Nanobody substitutions against a tRNA-binding domain

An aspartate sits on a strand of the target, its negative charge close to two hydrophobic isoleucines. This site belongs to a tRNA-binding domain-containing protein from Candidatus Micrarchaeota, and the binder is a 117-residue nanobody. All structures and binding outcomes here come from computation, not experiment.

Target sequence: MATLEDFQKLDLRVGKVIDVQDADTKKPMYVLKIDFGELGIKQAIAGIKPFYTEEEILNKKFIFVVNIEPKKIANVLSECMILAASFNDKEKVVILQPEKDIEIGSKVS

Starting nanobody: EVQLVESGGGLVQPGGSLRLSCVGSGRISSVIAMGWYRQAPGQEPEFLARIYRRGNASYADSVKGRFTISRDLAKSTVYLQMDYLKPEDTAVYYCNAYPTPGTPQAWGQGTQVTVSS

Predicted structure:
Amino acid sequence: MATLEDFQKLDLRVGKVIDVQDADTKKPMYVLKIDFGELGIKQAIAGIKPFYTEEEILNKKFIFVVNIEPKKIANVLSECMILAASFNDKEKVVILQPEKDIEIGSKVS
Amino acid sequence: EVQLVESGGGLVQPGGSLRLSCVGSGRISSVIAMGWYRQAPGQEPEFLARIYRRGNASYADSVKGRFTISRDLAKSTVYLQMDYLKPEDTAVYYCNAYPTPGTPQAWGQGTQVTVSS
């Protein structure tokens, strides 16, 4: 059973995707650059390319974990992770957004 | 390396306007974003605005509608137009630049803005 203290270890933030590029990977993935305001700009590699075009994600706000251990994938540093809901073993993947507009860098709890 | 020099600060009355400039040099072509922060004495630095390589921008709610970030690519210059200035806008204003990931941010030395009657 997870405690409130366990949940509070995650740093979840609203970020704005400011750049989208194809990753040089076997699986279809994007390299995203995300603006988190005070926290600055971070990069992520995300396996959402089969479900989303660049137009659908560029310049929009989503929810990220920003304190995950950075990892290099295909010579690209991944510093954060986009949150998505998936259905039926990734038959459907939907990225999460704030329900109403909110300032970039806002903490999610 | 990227070097940044701010200018345009000064003393202005409440309700007045100023335009800050930030001239970039060095490896400025590899920069993915440039922006403005401010810091008042005894306060944490506050993000104000950022302009991206594609020309779109983001603003902090505290300045949205009053401040406008823009750029002149030919002059490697980013501007902050500040309108309807209030005493709480008094601070040192810093320009910064984000190069490609893995490279440190660049910062200017700051320019003082004072809003006083």

Numbering is sequential along each chain, with no antibody scheme. Each step alters the running best, initially the starting nanobody, and is compared with it.

1. What follows from p.Ala57Tyr, p.Ser58Glu and p.Pro101Glu? In CDR2, Ala57 grazes target Lys16 and Ser58 hydrogen-bonds to it, while CDR3 Pro101 rests on target Lys33 and Gln43. Prediction: affinity is lower, and the start is retained. No reliable pose emerges, so placing glutamates near lysines is evidently not enough.

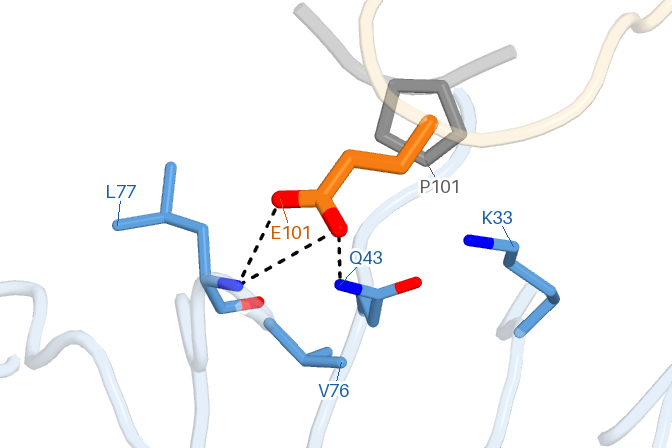
Substitution p.Pro101Glu near target Lys33 and Gln43, with the old side chain gray, the new one orange and target residues blue. Throughout, dashed lines are the polar contacts of just the one model drawn; some don't hold up in repeat predictions, and the text doesn't count them.

2. How do p.Arg50Asn and p.Ala57Ser fare? CDR2 Arg50 forms a salt bridge with target Asp35, lies against Ile41 and hydrogen-bonds to the Gly37 backbone. Ala57 brushes target Lys16. Prediction: the modelled interaction gets weaker, and the pair is dropped. The pose is uncertain, plausibly because asparagine lacks arginine's reach and charge.

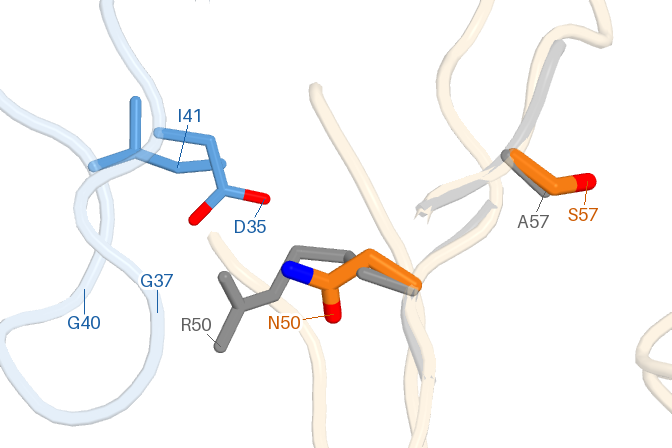
Substitutions p.Arg50Asn and p.Ala57Ser, overlaid on the earlier pose, near target Asp35, Gly37 and Ile41.

3. What about p.Asn56Phe with p.Ala57Ser? CDR2 Asn56 hydrogen-bonds to target Asn59, and Ala57 hardly meets target Lys16. Prediction: affinity is higher, and both enter the running best. Phe56 lies against target Ile18, Leu58 and Asn59, while the Ser57 backbone hydrogen-bonds to Lys16. Covering hydrophobic surface may outweigh the lost Asn56 bond, though either substitution could contribute.

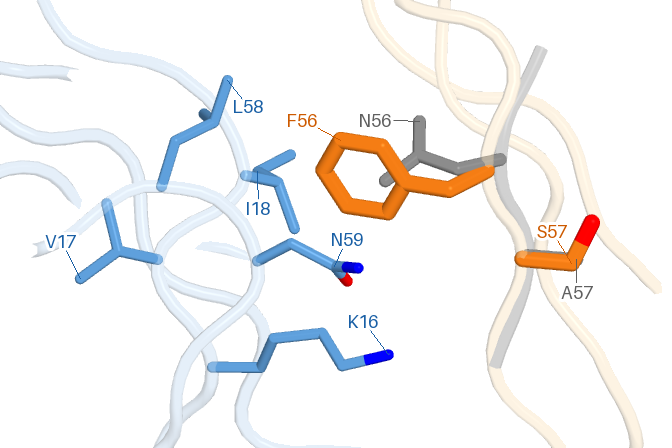
Substitutions p.Asn56Phe and p.Ala57Ser beside target Lys16, Ile18, Leu58 and Asn59.

4. What do p.Ala33Thr and p.Pro101Arg do? CDR1 Ala33 skims target Ile41, and Pro101 contacts target Lys33 and Gln43. Prediction: the pair is strongly deleterious and is discarded. The variant cannot be placed with confidence. Threonine may crowd the interface, or losing proline may loosen CDR3.

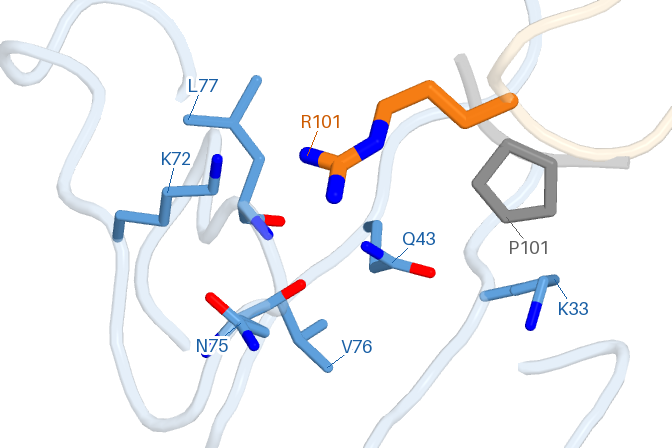
Substitution p.Pro101Arg, overlaid on the earlier pose, near target Lys33, Gln43 and Lys72.

5. What happens with p.Met34Val and p.Thr103Leu? Neither CDR1 Met34 nor CDR3 Thr103 touches the target consistently. Prediction: the modelled interaction gets stronger, and both are carried forward. The new residues make no lasting target contact either, so contacts do not explain the gain.

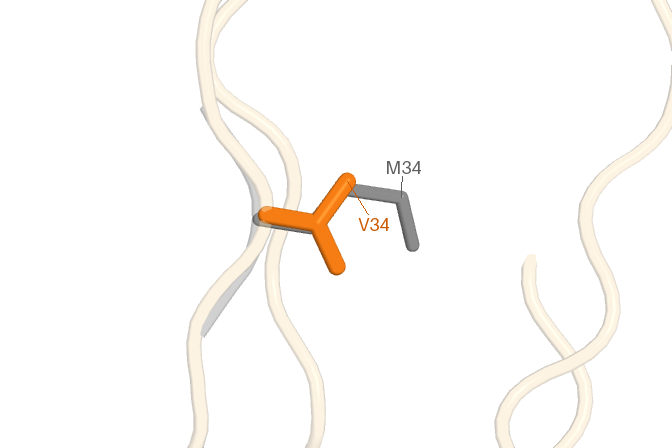
Substitution p.Met34Val, with no target residue near enough to draw.

6. How does the binder respond to p.Arg50His, p.Phe56Tyr and p.Pro101Arg? Arg50 engages target Asp35 and Ile41, Phe56 now rests on target Leu58 and Asn59, and Pro101 meets target Lys33 and Gln43. Prediction: affinity is far lower, and the running best stands. No dependable pose results. Histidine, short and mostly uncharged, probably cannot sustain the salt bridge, but the other changes may also hurt.

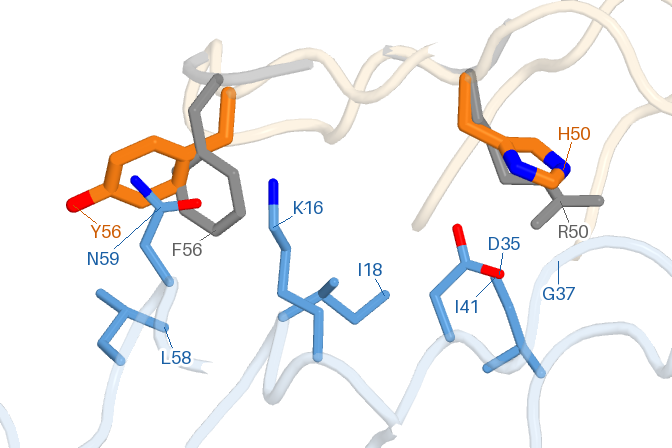
Substitutions p.Arg50His and p.Phe56Tyr, overlaid on the earlier pose, near target Asp35, Ile41, Leu58 and Asn59.

7. What is the effect of p.Arg54Ile and p.Phe56Leu? CDR2 Arg54 forms salt bridges with target Asp19 and Glu54, and Phe56 covers target Leu58 and Asn59. Prediction: the modelled interaction gets much weaker, so neither is kept. The binder's placement is unclear. Isoleucine cannot pair with acids, and leucine may cover less surface than a ring.

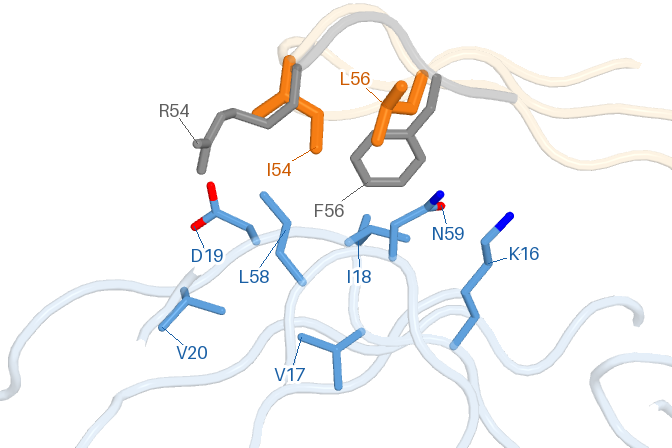
Substitutions p.Arg54Ile and p.Phe56Leu near target Asp19, Leu58 and Asn59.

8. Where do p.Ala33Thr and p.Phe56Gln lead? Ala33 lightly touches target Ile41, and Phe56 leans on target Leu58 and Asn59. Prediction: affinity falls sharply, and the pair is set aside. No trustworthy pose is found. Polar glutamine may suit the leucine poorly, though Thr33 also features in the large loss of step 4.

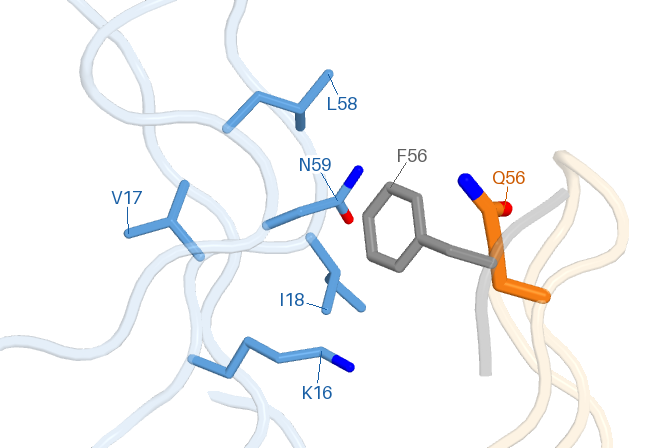
Substitution p.Phe56Gln near target Ile18, Leu58 and Asn59.

9. What comes of p.Phe56Ile and p.Tyr98Phe? Phe56 contacts target Leu58 and Asn59, while CDR3 Tyr98 lies over target Gly40 and Ile41. Prediction: the combination is highly deleterious and is rejected. The pose is unresolved although both replacements are hydrophobic, suggesting that the flat ring at 56, the hydroxyl at 98, or both matter.

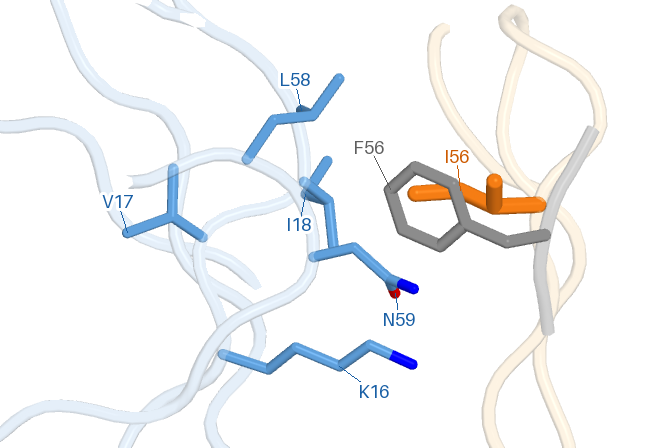
Substitution p.Phe56Ile near target Ile18, Leu58 and Asn59.

10. How do p.Arg50Lys, p.Phe56Met and p.Ser58Arg perform? Arg50 meets target Asp35 and Ile41, Phe56 meets target Leu58 and Asn59, and Ser58 hydrogen-bonds to target Lys16. Prediction: affinity is much lower, leaving the running best unchanged. There is no credible pose. Lysine keeps the charge but lacks arginine's broad hydrogen-bonding head, and Arg58 may repel target Lys16.

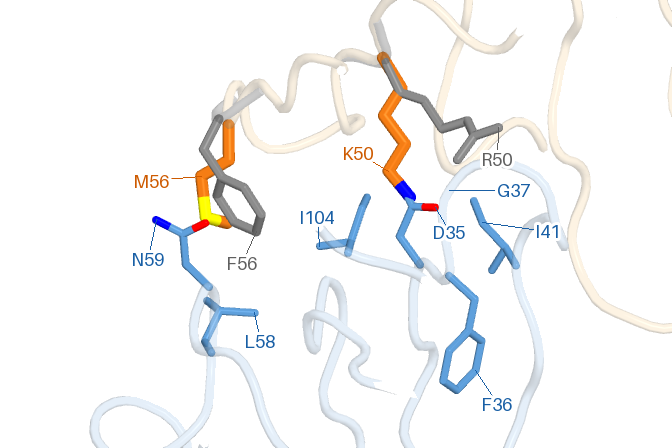
Substitutions p.Arg50Lys and p.Phe56Met, overlaid on the earlier pose, near target Asp35, Ile41, Leu58 and Asn59.

11. What results from p.Arg50Gly, p.Phe56Leu and p.Tyr98Leu? Arg50 touches target Asp35 and Ile41, Phe56 target Leu58 and Asn59, and Tyr98 target Gly40 and Ile41. Prediction: the modelled interaction gets far weaker, and none is adopted. The complex is poorly defined, perhaps because a salt bridge and two rings vanish together.

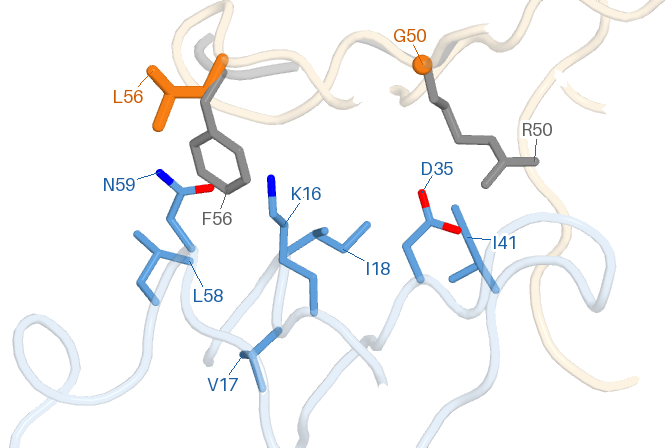
Substitutions p.Phe56Leu and p.Arg50Gly, overlaid on the earlier pose, near target Asp35, Ile41, Leu58 and Asn59.

12. What about p.Phe56Asn and p.Ser57Glu? Phe56 sits against target Leu58 and Asn59, and the Ser57 backbone bonds to target Lys16. Prediction: affinity is lower, and the pair is dropped. Asn56 hydrogen-bonds to target Asn59 and the Ile18 backbone, and Glu57 keeps the backbone bond. Binder Ile32 and Arg54 gain packing on target Ile41 and Asp19, respectively. However, framework Phe47 loses its packing on target Gly37 and Glu38, as does Arg50 on Ile41. The new polar bonds apparently do not repay the lost packing.

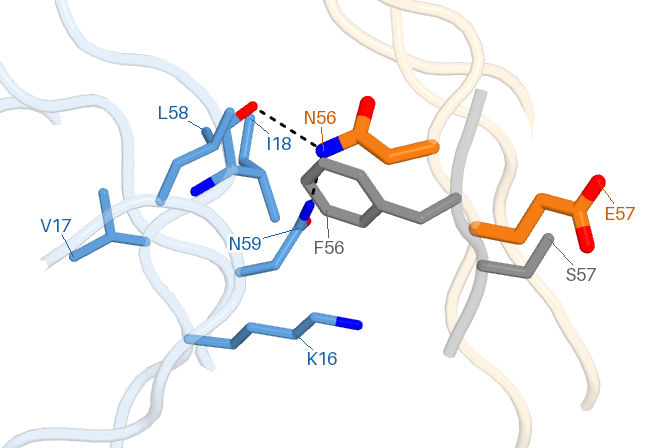
Substitutions p.Phe56Asn and p.Ser57Glu beside target Lys16, Ile18 and Asn59.

13. What do p.Tyr52Arg and p.Tyr98His bring? CDR2 Tyr52 lies against target Ile18 and Asp35, hydrogen-bonding to the latter, and Tyr98 covers target Gly40 and Ile41. Prediction: they are severely deleterious and are discarded. No convincing pose appears. Both replacements are more polar and may cover the isoleucines less well.

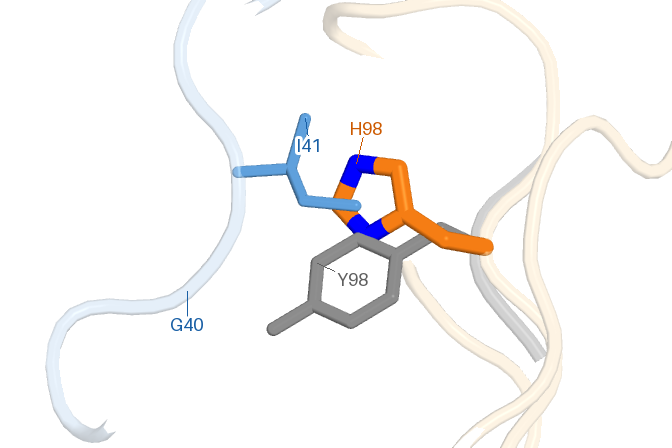
Substitution p.Tyr98His, overlaid on the earlier pose, near target Gly40 and Ile41.

14. How do p.Tyr52Met and p.Pro101Thr turn out? Tyr52 touches target Ile18 and bonds to Asp35, while Pro101 rests on target Lys33 and Gln43. Prediction: affinity drops steeply, and the running best stays. The pose is unreliable. Methionine cannot donate tyrosine's hydrogen bond, and threonine may leave CDR3 more flexible.

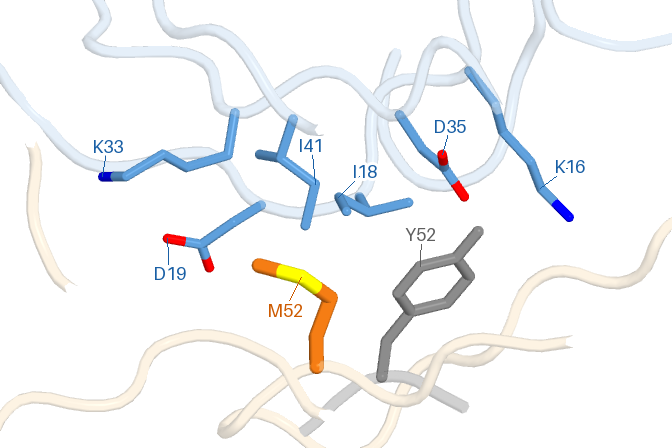
Substitution p.Tyr52Met near target Ile18 and Asp35.

15. What follows from p.Phe56Asp and p.Ser57Thr? Phe56 contacts target Leu58 and Asn59, and Ser57 bonds through its backbone to target Lys16. Prediction: the modelled interaction gets weaker, and neither is retained. Asp56 only grazes target Asn59, and Thr57 only brushes Lys16. Framework Tyr37 gains a hydrogen bond to the target's Gly37 backbone, seemingly too little to offset the looser CDR2 contacts.

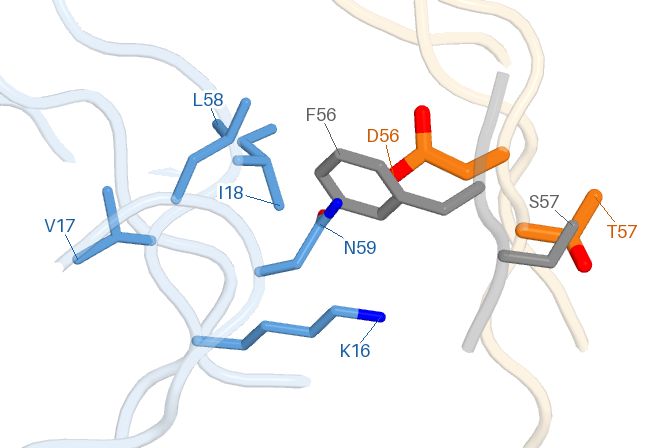
Substitutions p.Phe56Asp and p.Ser57Thr near target Lys16, Leu58 and Asn59.

16. What happens with p.Val31Leu, p.Ile32Leu and p.Pro104Lys? CDR1 Ile32 rests on target Lys33, while CDR1 Val31 and CDR3 Pro104 have no persistent target contact. Prediction: affinity is far higher, and all three are kept. Leu32 reaches target Ile18, Asp19, Lys33 and Ile41, whereas Leu31 and Lys104 make no stable contact. Tyr98 gains a hydrogen bond to the target's Ile41 backbone, and Leu103 settles on target Ile41 and Lys42, as Pro101 leaves Lys33 and Gln43. Leucine may fit better at 32, and removing Pro104 may let CDR3 shift, but their shares cannot be separated.

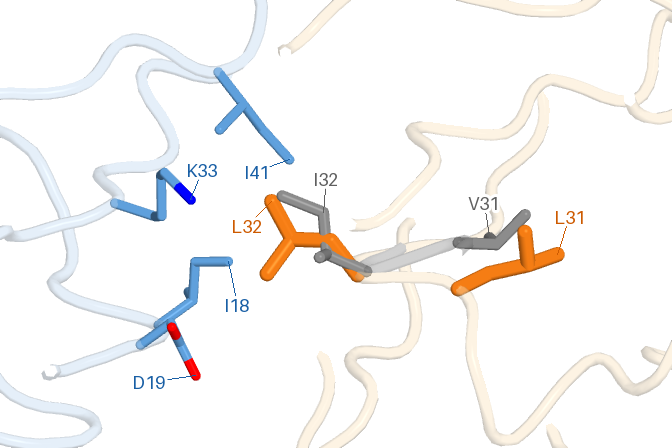
Substitutions p.Ile32Leu and p.Val31Leu, with target Ile18, Asp19, Lys33 and Ile41.

The best design overall combines steps 3, 5 and 16. Its interface is confidently modelled, and its predicted affinity is far higher than the start's.

Final nanobody: EVQLVESGGGLVQPGGSLRLSCVGSGRISSLLAVGWYRQAPGQEPEFLARIYRRGFSSYADSVKGRFTISRDLAKSTVYLQMDYLKPEDTAVYYCNAYPTPGLKQAWGQGTQVTVSS

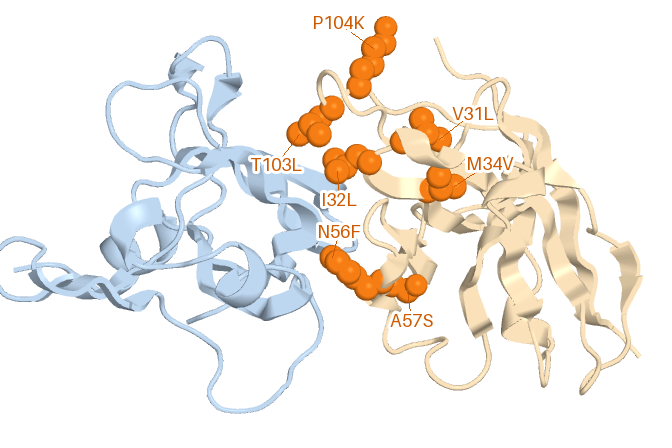
The final complex, with the target pale blue, the binder pale orange and side chains that differ from the start as orange spheres.

What does this target want? The predictions favor a binder that meets its acids with arginines: Arg50 at target Asp35, Arg53 at Asp19, and Arg54 at Asp19 and Glu54. They also favor tyrosines that both pack and hydrogen-bond, with Tyr52 at target Ile18 and Asp35, and Tyr98 at Gly40 and Ile41.

Around these, the favored side chains are hydrophobic: Phe56 over target Ile18, Leu58 and Asn59, Leu32 against both isoleucines, Leu103 along Ile41 to Gln43, and framework Phe47 on Gly37, Glu38 and Ile104. Small serines at 57 and 58 hold target Lys16, through the backbone in the case of Ser57.

The predictions argue against replacing Arg50, even with lysine, removing Arg54 or either tyrosine, exchanging Phe56 for an aliphatic or polar residue, enlarging Ala33, or putting a charge at 58. Every variant replacing Pro101 also fares worse, although that residue ends without its original contacts. Since substitutions always come in groups, these preferences remain inferences about individual positions.